Designing a minibinder for a 5'-nucleotidase

The target is a 5'-nucleotidase from the Klebsiella/Raoultella group, possibly just one domain of it.

Target sequence: MGVLKDAPPDLVISGVNDGPNTGMAQVNSGTVSAAARAVRYGFPAIAASIGYRFTEEEMKNKWPSTHKYWPDSVDYVVSLVDKLNAAHKPGSPIMPQGAGLSINYPPLPSAEIKGVHYIENEQFPVPQIGYELLADGTAKQTMNPEAMKPAEGDNDSGWLNKGYITYTLFDGSWNAPHYQAQFEALLGK

Starting binder, 67 residues: AKAVVDDDGKIVGFSNEDEDDPDNKYELVFVVSPTFPHSSPVRITSDVLRAILENLPNAIVVLRPRR

Predicted complex (target, then binder):
Amino acid sequence: MGVLKDAPPDLVISGVNDGPNTGMAQVNSGTVSAAARAVRYGFPAIAASIGYRFTEEEMKNKWPSTHKYWPDSVDYVVSLVDKLNAAHKPGSPIMPQGAGLSINYPPLPSAEIKGVHYIENEQFPVPQIGYELLADGTAKQTMNPEAMKPAEGDNDSGWLNKGYITYTLFDGSWNAPHYQAQFEALLGK
Amino acid sequence: AKAVVDDDGKIVGFSNEDEDDPDNKYELVFVVSPTFPHSSPVRITSDVLRAILENLPNAIVVLRPRR
């Protein structure tokens, strides 16, 4: 098998996903996980998602804005890939090798999108789901009501809710080496 | 290549038409989706990529740039 060849890596696109992958959803996401796996195998990768408008009417009607602006989100992703293709040096990767990009597209007409905002995935987001133990000993999955409110603040979910396309760059790793000094101090090293 | 669709507009395959079209900017190496996996390499335009992403939600698409 020629799996050890070092040819320039292809681009992996995972998406488009029905629903945002910001906040805690990024951690739980099959869409982002597929892109992260590709990055770990040495392929540059894009995970693409279209968000929700968090209102009672939208939830009741199964997110009509998301489906209405689905084609716009696809057009955006294709245009981005075309731009990257035109810009890269032939024979080089279309995106930096080892980089993943998670794109979240607001469910708005393109004319109402306020721009692109680079933002880290929120480190301590509101949990998306919980579990309730029932009287018969089984567990019921519940939706956290706070997670169904429109997001606010200077975080990925908040910028998406303000009408920005959000870009979160990632490397697919679970590393936080900047904590090493604190941990060594705790242990007397 | 051109997307082949069924009577409901769902992508069911790709034809080898227009393989020499200079707008074939990508080689489609691989597609996996919950509804229609495709694994045969074909040369595609941006419009075919758009059709894939629009009509195959949650797809995994592997592209090779041709330039």

All structures here are computer-generated, and their effects on binding are predicted rather than measured.

Before the binder changes V29Y and V61F go on the order sheet, are they predicted to hurt binding? Yes, predicted binding suffers, so the starting design remains the baseline, the best so far. In the binder's third strand, V29 grazes target D10, while Y29 finds no steady partner. In its sixth strand, F61 keeps the backbone hydrogen bond to target I13 and adds side-chain contact. However, binder Y26 and E54 lose hydrogen bonds to the target, so the larger rings may disturb the fit.

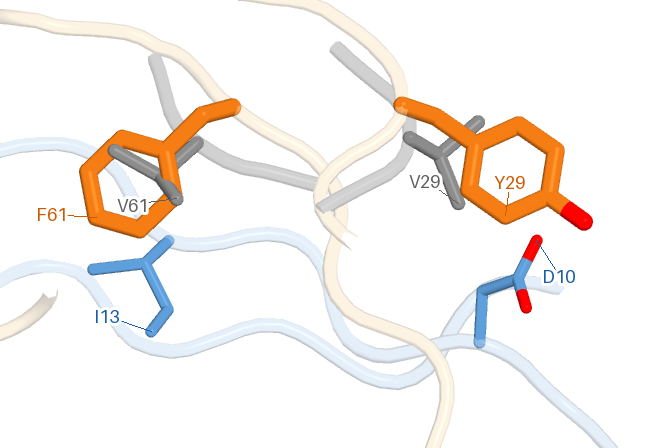
V61F and V29Y near target D10 and I13, with old side chains in gray, new ones in orange and target residues in blue. Each close-up shows one of several predicted models, with close polar atoms joined by dashes; the discussion ignores those that don't recur across predictions.

Up, down or flat: where does predicted binding go with L49K, L53R, E54I and V62F? Sharply down, with no reliable bound arrangement. In the baseline, helix residues L49 and L53 rest against target V78 and V74, E54 meets target W70, P71 and V74, and strand residue V62 touches target D10. Putting charges against the valines is a plausible cause, though no change is tested alone.

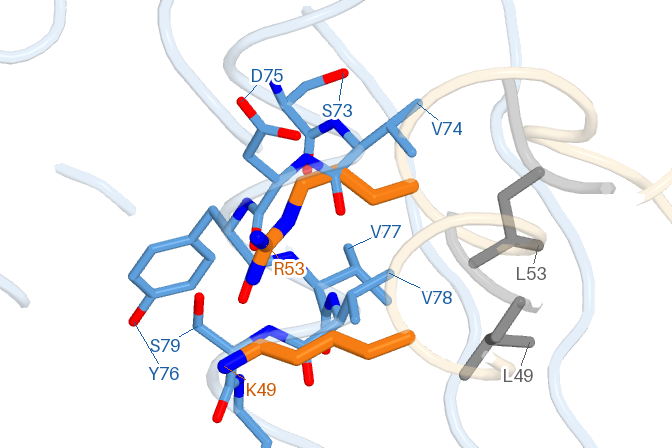
L53R and L49K, laid onto the earlier design's pose, near target V74, V77 and V78.

True or false: is the variant with Y26I, E54T, P57A and N58R predicted to bind less tightly than the baseline? True, far less tightly, and its position on the target is uncertain. Binder Y26 had lain against target V81 and N85 and hydrogen-bonded to D82, which an isoleucine side chain cannot do. E54 and loop residue P57 had met target W70, while N58 bonded to target V16 and T31. Altering both ends of the interface together may remove too much support.

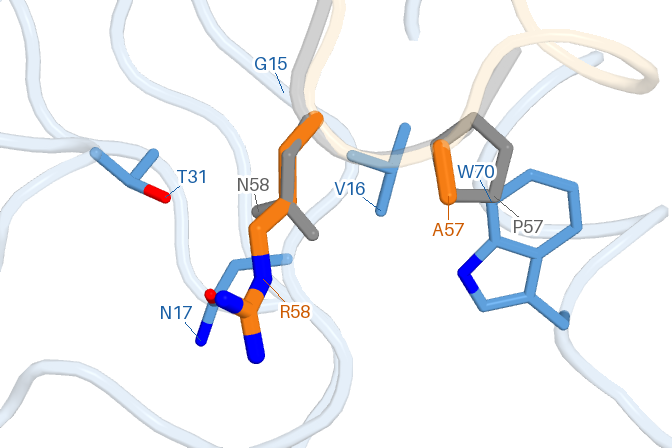
N58R and P57A near target V16, T31 and W70.

Is the variant with V29L and V62A a predicted upgrade or downgrade? An upgrade, and it becomes the baseline. Both strand positions move from target D10 to P9, whose nonpolar ring suits leucine and alanine. Binder F30 now reaches target L4, and L63 gains a backbone bond to target D10, although R64 loses its salt bridge there and P65 leaves target I94. Lengthening one side chain while shortening the other may let the strands settle closer.

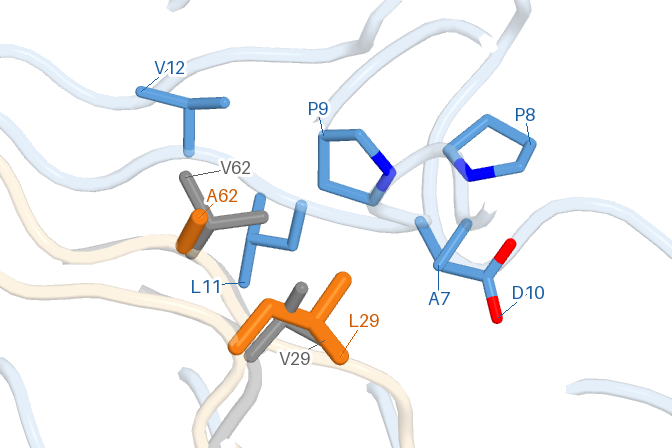
V62A and V29L near target P9 and D10.

How does predicted affinity respond to L29I, A62G, L63K and R64H? It falls steeply, and no dependable complex emerges. In the baseline, L29 and A62 touch target P9, L63 pairs its backbone with target D10 and L11, and R64 lies against target A7 and D10. Three changes fall in the strand that pairs with the target, which glycine's flexibility or lysine's charge could unsettle.

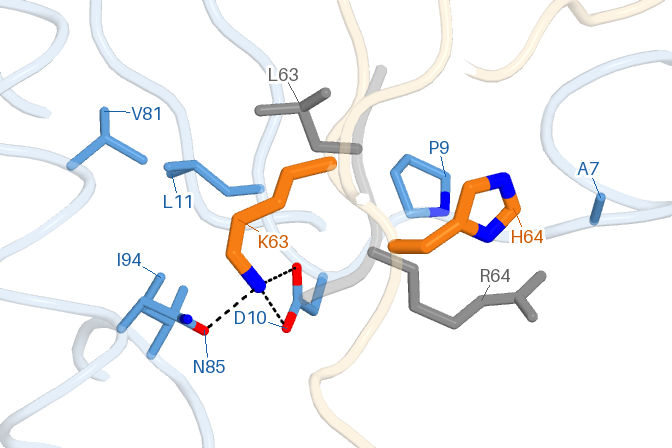
L63K and R64H near target A7, D10 and L11.

If the variant with P37R and P65L were built, would it be expected to beat the baseline? Most likely, yes, and both changes are carried forward. Position 37, in the fourth strand, has no steady target contact either way. P65 touched target D10 and H88, whereas L65 also reaches N85 and I94 and forms a backbone hydrogen bond to D10. Leucine offers a longer nonpolar side chain and the backbone NH that proline lacks, making it the likelier contributor.

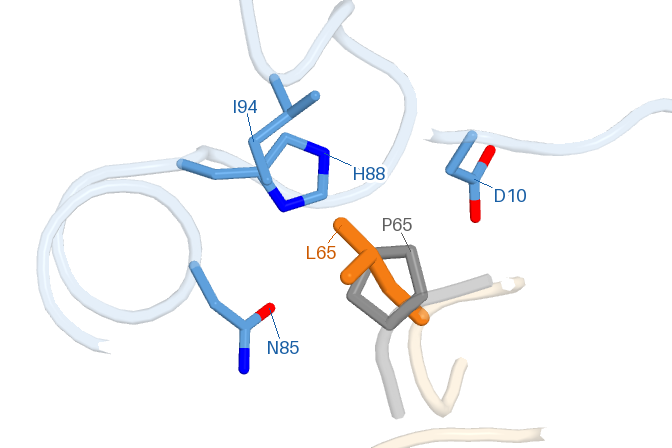
P65L near target D10, N85, H88 and I94.

Before ordering L29I with E54P, should we expect weaker binding? Yes, predicted binding suffers badly. I29 still touches target P9, but P54 keeps only target V74, losing P71 and the backbone bond to W70. Proline may distort the end of the binder's helix, and new bonds from R50 to target S79 and D82 do not rescue the variant.

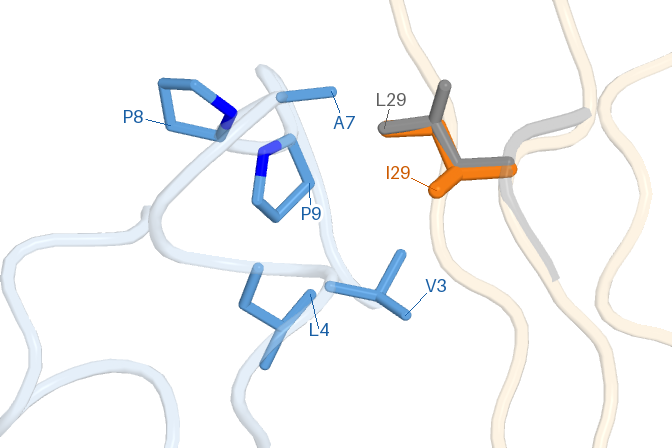
L29I near target L4, A7, P8 and P9.

Do L63N and R64I send predicted binding up, down or flat? Far down. N63 retains the backbone bonds to target D10 and L11, and I64, like R64, only skims the target around A7 to D10. Binder L65 loses target H88, while K25 gains a salt bridge to target D82. These small shifts do not explain the drop, though asparagine is generally less suited to a strand than leucine.

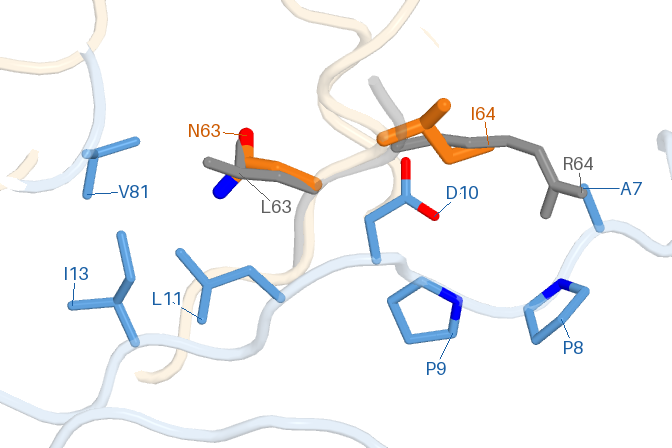
L63N and R64I near target P8, D10 and L11.

Is it true or false that Y26F, L29Y, A59Y and L65K weaken predicted binding? True, and by a lot. F26 stays against target V81 and N85 but lacks the hydroxyl to bond with D82. K65 gives up target I94 while bonding to the backbone of N85 and H88. Y29 spreads across target V3, L4 and A7 to P9, and strand residue Y59 keeps its backbone bond to target G15. The added contacts may not repay the lost hydroxyl and nonpolar packing.

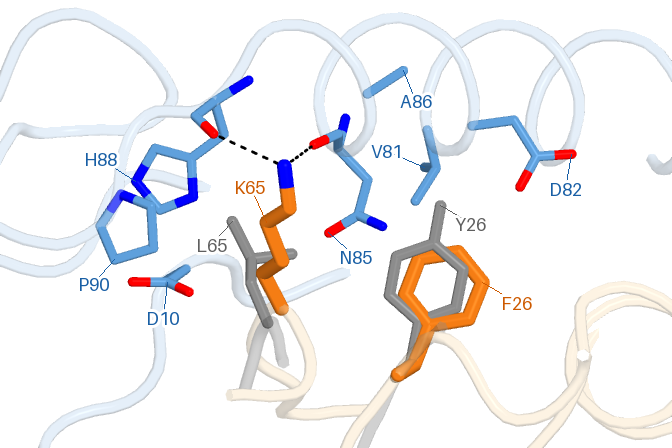
L65K and Y26F near target V81, D82, N85 and H88.

Would L49I with N58I be an upgrade or a downgrade in predicted binding? A downgrade. I49 touches target V78 just as leucine did. In the loop, N58 had a backbone bond to target V16, but I58 merely brushes target G15 and T31, and binder E54 loses its bond to target W70. A shifted loop could account for both losses.

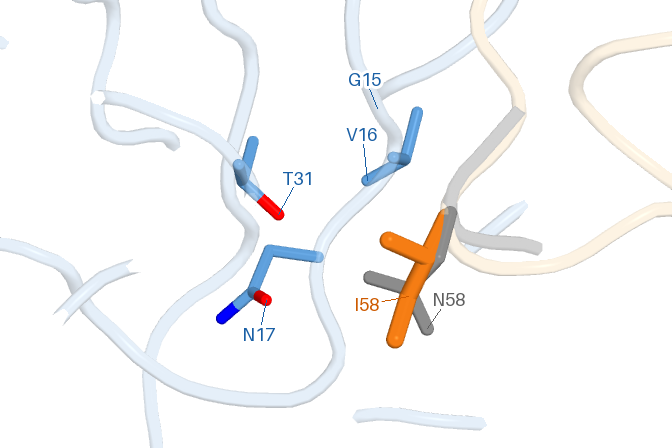
N58I near target G15, V16 and T31.

What happens to predicted affinity with Y26E and P57Y? It plunges, leaving the binder's placement unresolved. Glutamate removes the ring that covered target V81 and N85 and could bring a negative charge beside target D82. Tyrosine replaces the compact proline that sat against target W70. Either could be responsible.

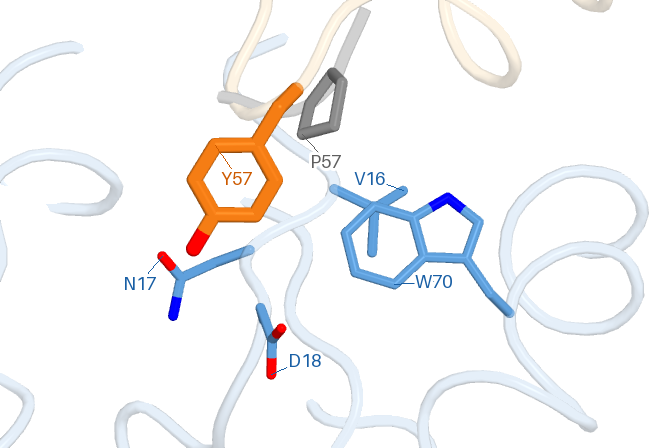
P57Y near target V16, N17 and W70.

Assuming the variant with F30Y and L65I were made, would it be predicted to outdo the baseline? Probably not; they would be about even, and the baseline stays. Strand position 30 trades target L4 for M1. I65 loses target N85 and H88 but keeps I94 and the backbone bond to D10, while binder N58 gains a bond to target N17. This suggests that either leucine or isoleucine can serve at 65.

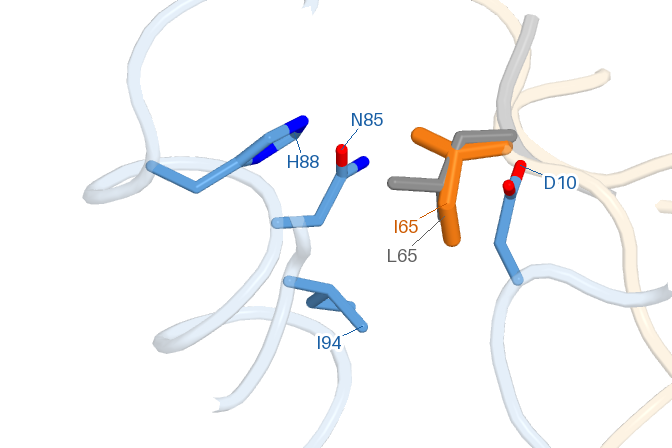
L65I near target D10, N85, H88 and I94.

Before F30A, L53A, E54K and N58V go on an order, do the predictions say they hurt? Yes, modelled binding weakens. A30 loses target L4 and only grazes V3, and A53 still meets target V74 with a smaller side chain. K54 gains a salt bridge to target D75 but loses the backbone bond to W70. V58 bonds through its backbone to target G15 as well as V16. The loss of nonpolar bulk may outweigh the new polar contacts.

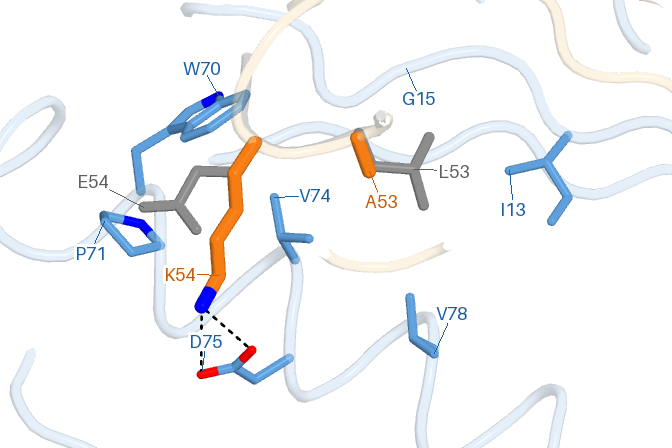
E54K and L53A near target W70, V74 and D75.

Up, down or flat: how is binding predicted to move with D18G, S39E, S40G and R66L? Up, and all four enter the baseline. Positions 18 and 40 lie in loops, and 39 and 66 in strands. None has steady target contact before or after, so their contacts cannot explain the gain. Glycines may ease the binder's turns, but that is conjecture.

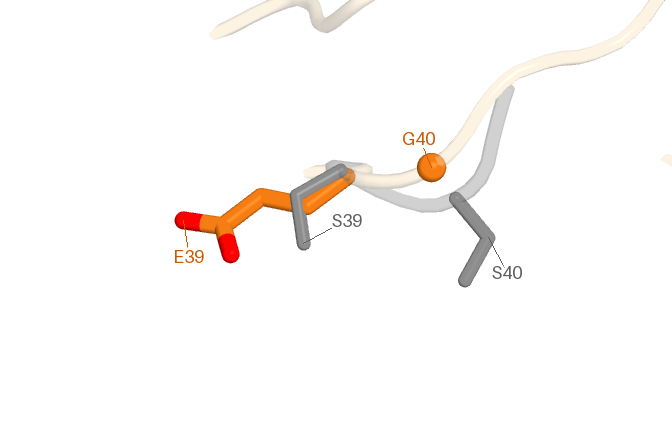
S39E and S40G, with no target residue close enough to be drawn.

True or false: do K25R, R50H, L53N and R67K loosen predicted binding? True, the variant is predicted to bind less tightly. Strand residue K25 and helix residue R50 form salt bridges to target D82 and D75 in the baseline. R25 only brushes target N85, and H50 keeps just a hydrogen bond in place of the bridge. Polar N53 makes glancing contact where leucine nestled against target I13 and V74. The terminal K67 keeps its bond to target H88 but loses P90. Weaker charge pairing and poorer packing may both contribute.

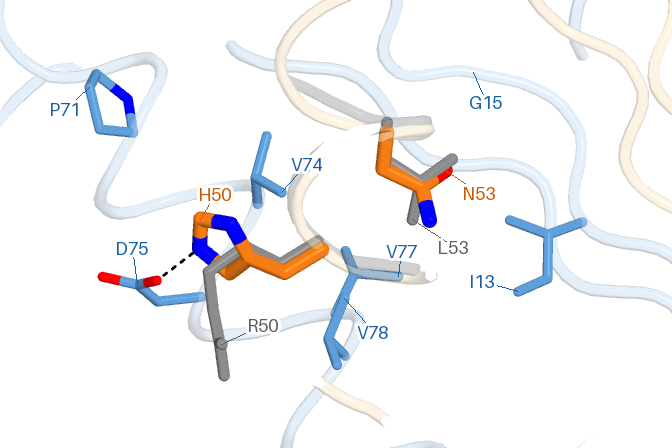
R50H and L53N near target I13, V74, D75 and V78.

Do the predictions make E54Q with V61P an upgrade or a downgrade? A downgrade. Q54 retains target P71 but loses V74 and the backbone bond to W70. P61 keeps a backbone bond to target I13 and adds side-chain contact, yet proline cannot donate a backbone hydrogen bond and may strain the paired strand.

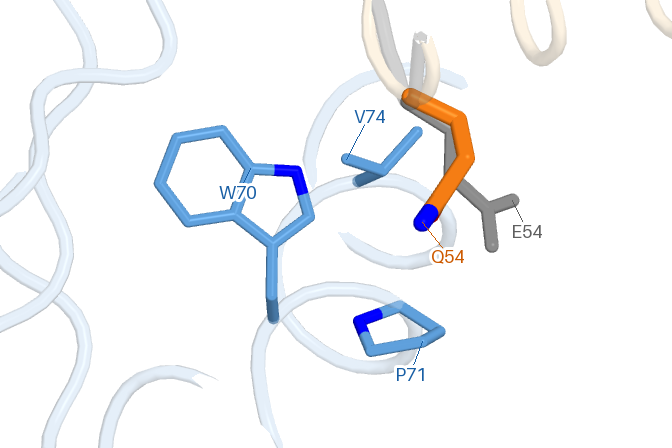
E54Q near target W70, P71 and V74.

How does predicted affinity change with K10R, D47S, N55R and L56Q? It holds steady, and the baseline is kept. Binder loop position 10 and helix positions 47 and 55 have no steady target contact, and loop position 56 just brushes target G15 as either residue. These peripheral sites appear to tolerate polar replacements.

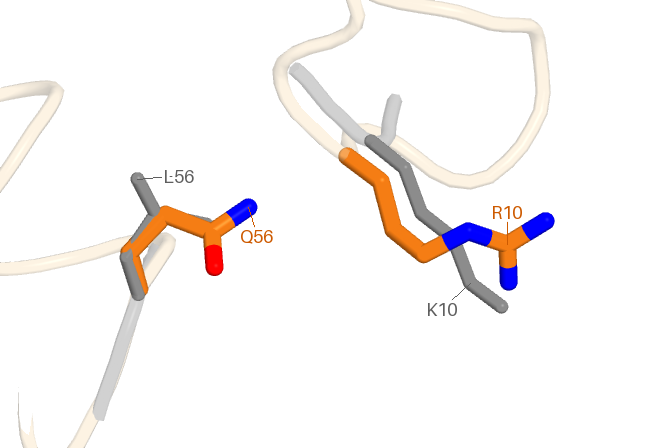
L56Q and K10R, with no target residue close enough to be drawn.

If built, would the variant with L49Y, L53W, E54W and L65K be expected to beat the baseline? Probably not; it is predicted to fall far short. Y49 adds target V81 to V78, and W53 adds target S14 and G15 to I13 and V74. However, W54 loses the backbone bond to target W70, and K65 trades target N85 and I94 for hydrogen bonds to H88 and S92. Binder R50 also leaves target V74, and Y26 loses its bond to the backbone of target D82. Three large rings may crowd the helix, and lysine may again suit position 65 poorly.

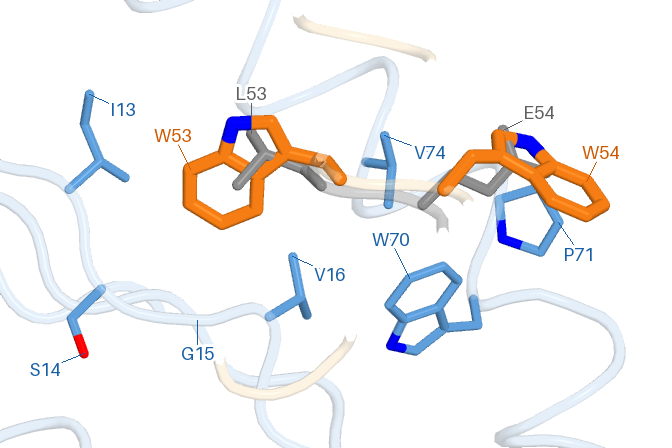
L53W and E54W near target I13, G15, W70 and V74.

The best design overall carries D18G, V29L, P37R, S39E, S40G, V62A, P65L and R66L. It is predicted to bind far better than the start, with a confidently modelled interface.

Final sequence: AKAVVDDDGKIVGFSNEGEDDPDNKYELLFVVSPTFRHEGPVRITSDVLRAILENLPNAIVALRLLR

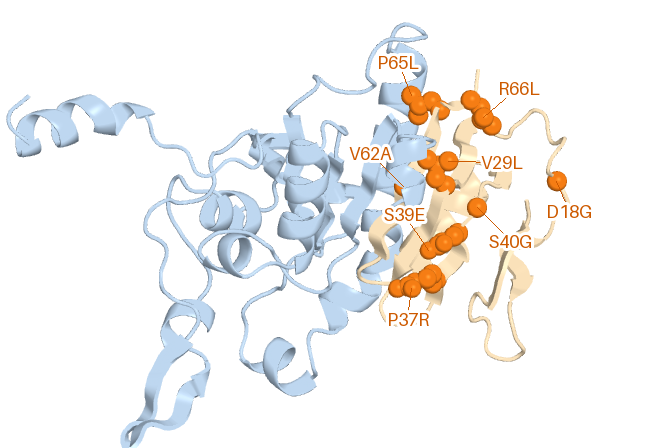
The final complex, with the target in pale blue, the binder in pale orange and side chains that differ from the start as orange spheres.

The predictions favor a binder whose residues 58 to 65 pair backbone to backbone with target D10 to V16, with I60 resting against target A34. Nonpolar side chains suit the edges of this pairing: L29 and a small A62 against target P9, an aromatic ring at 30 near the target's N-terminus, and leucine or isoleucine at 65 against target I94.

Along the target's helix, they favor binder L49 and L53 against V78 and V74, and E54 and P57 beside W70. Target D75 is matched by binder R50, and target D82 by K25, S46 and the hydroxyl of Y26, whose ring also covers target V81 and N85.

The predictions disfavor charged or bulky replacements at 49 and 53, lysine at 65, proline at 54 or 61, and giving up Y26 or E54. Each of these appears only alongside other changes, so the cautions are inferences. Extra contacts alone do not ensure better predicted binding, particularly when existing hydrogen bonds or nonpolar packing are lost.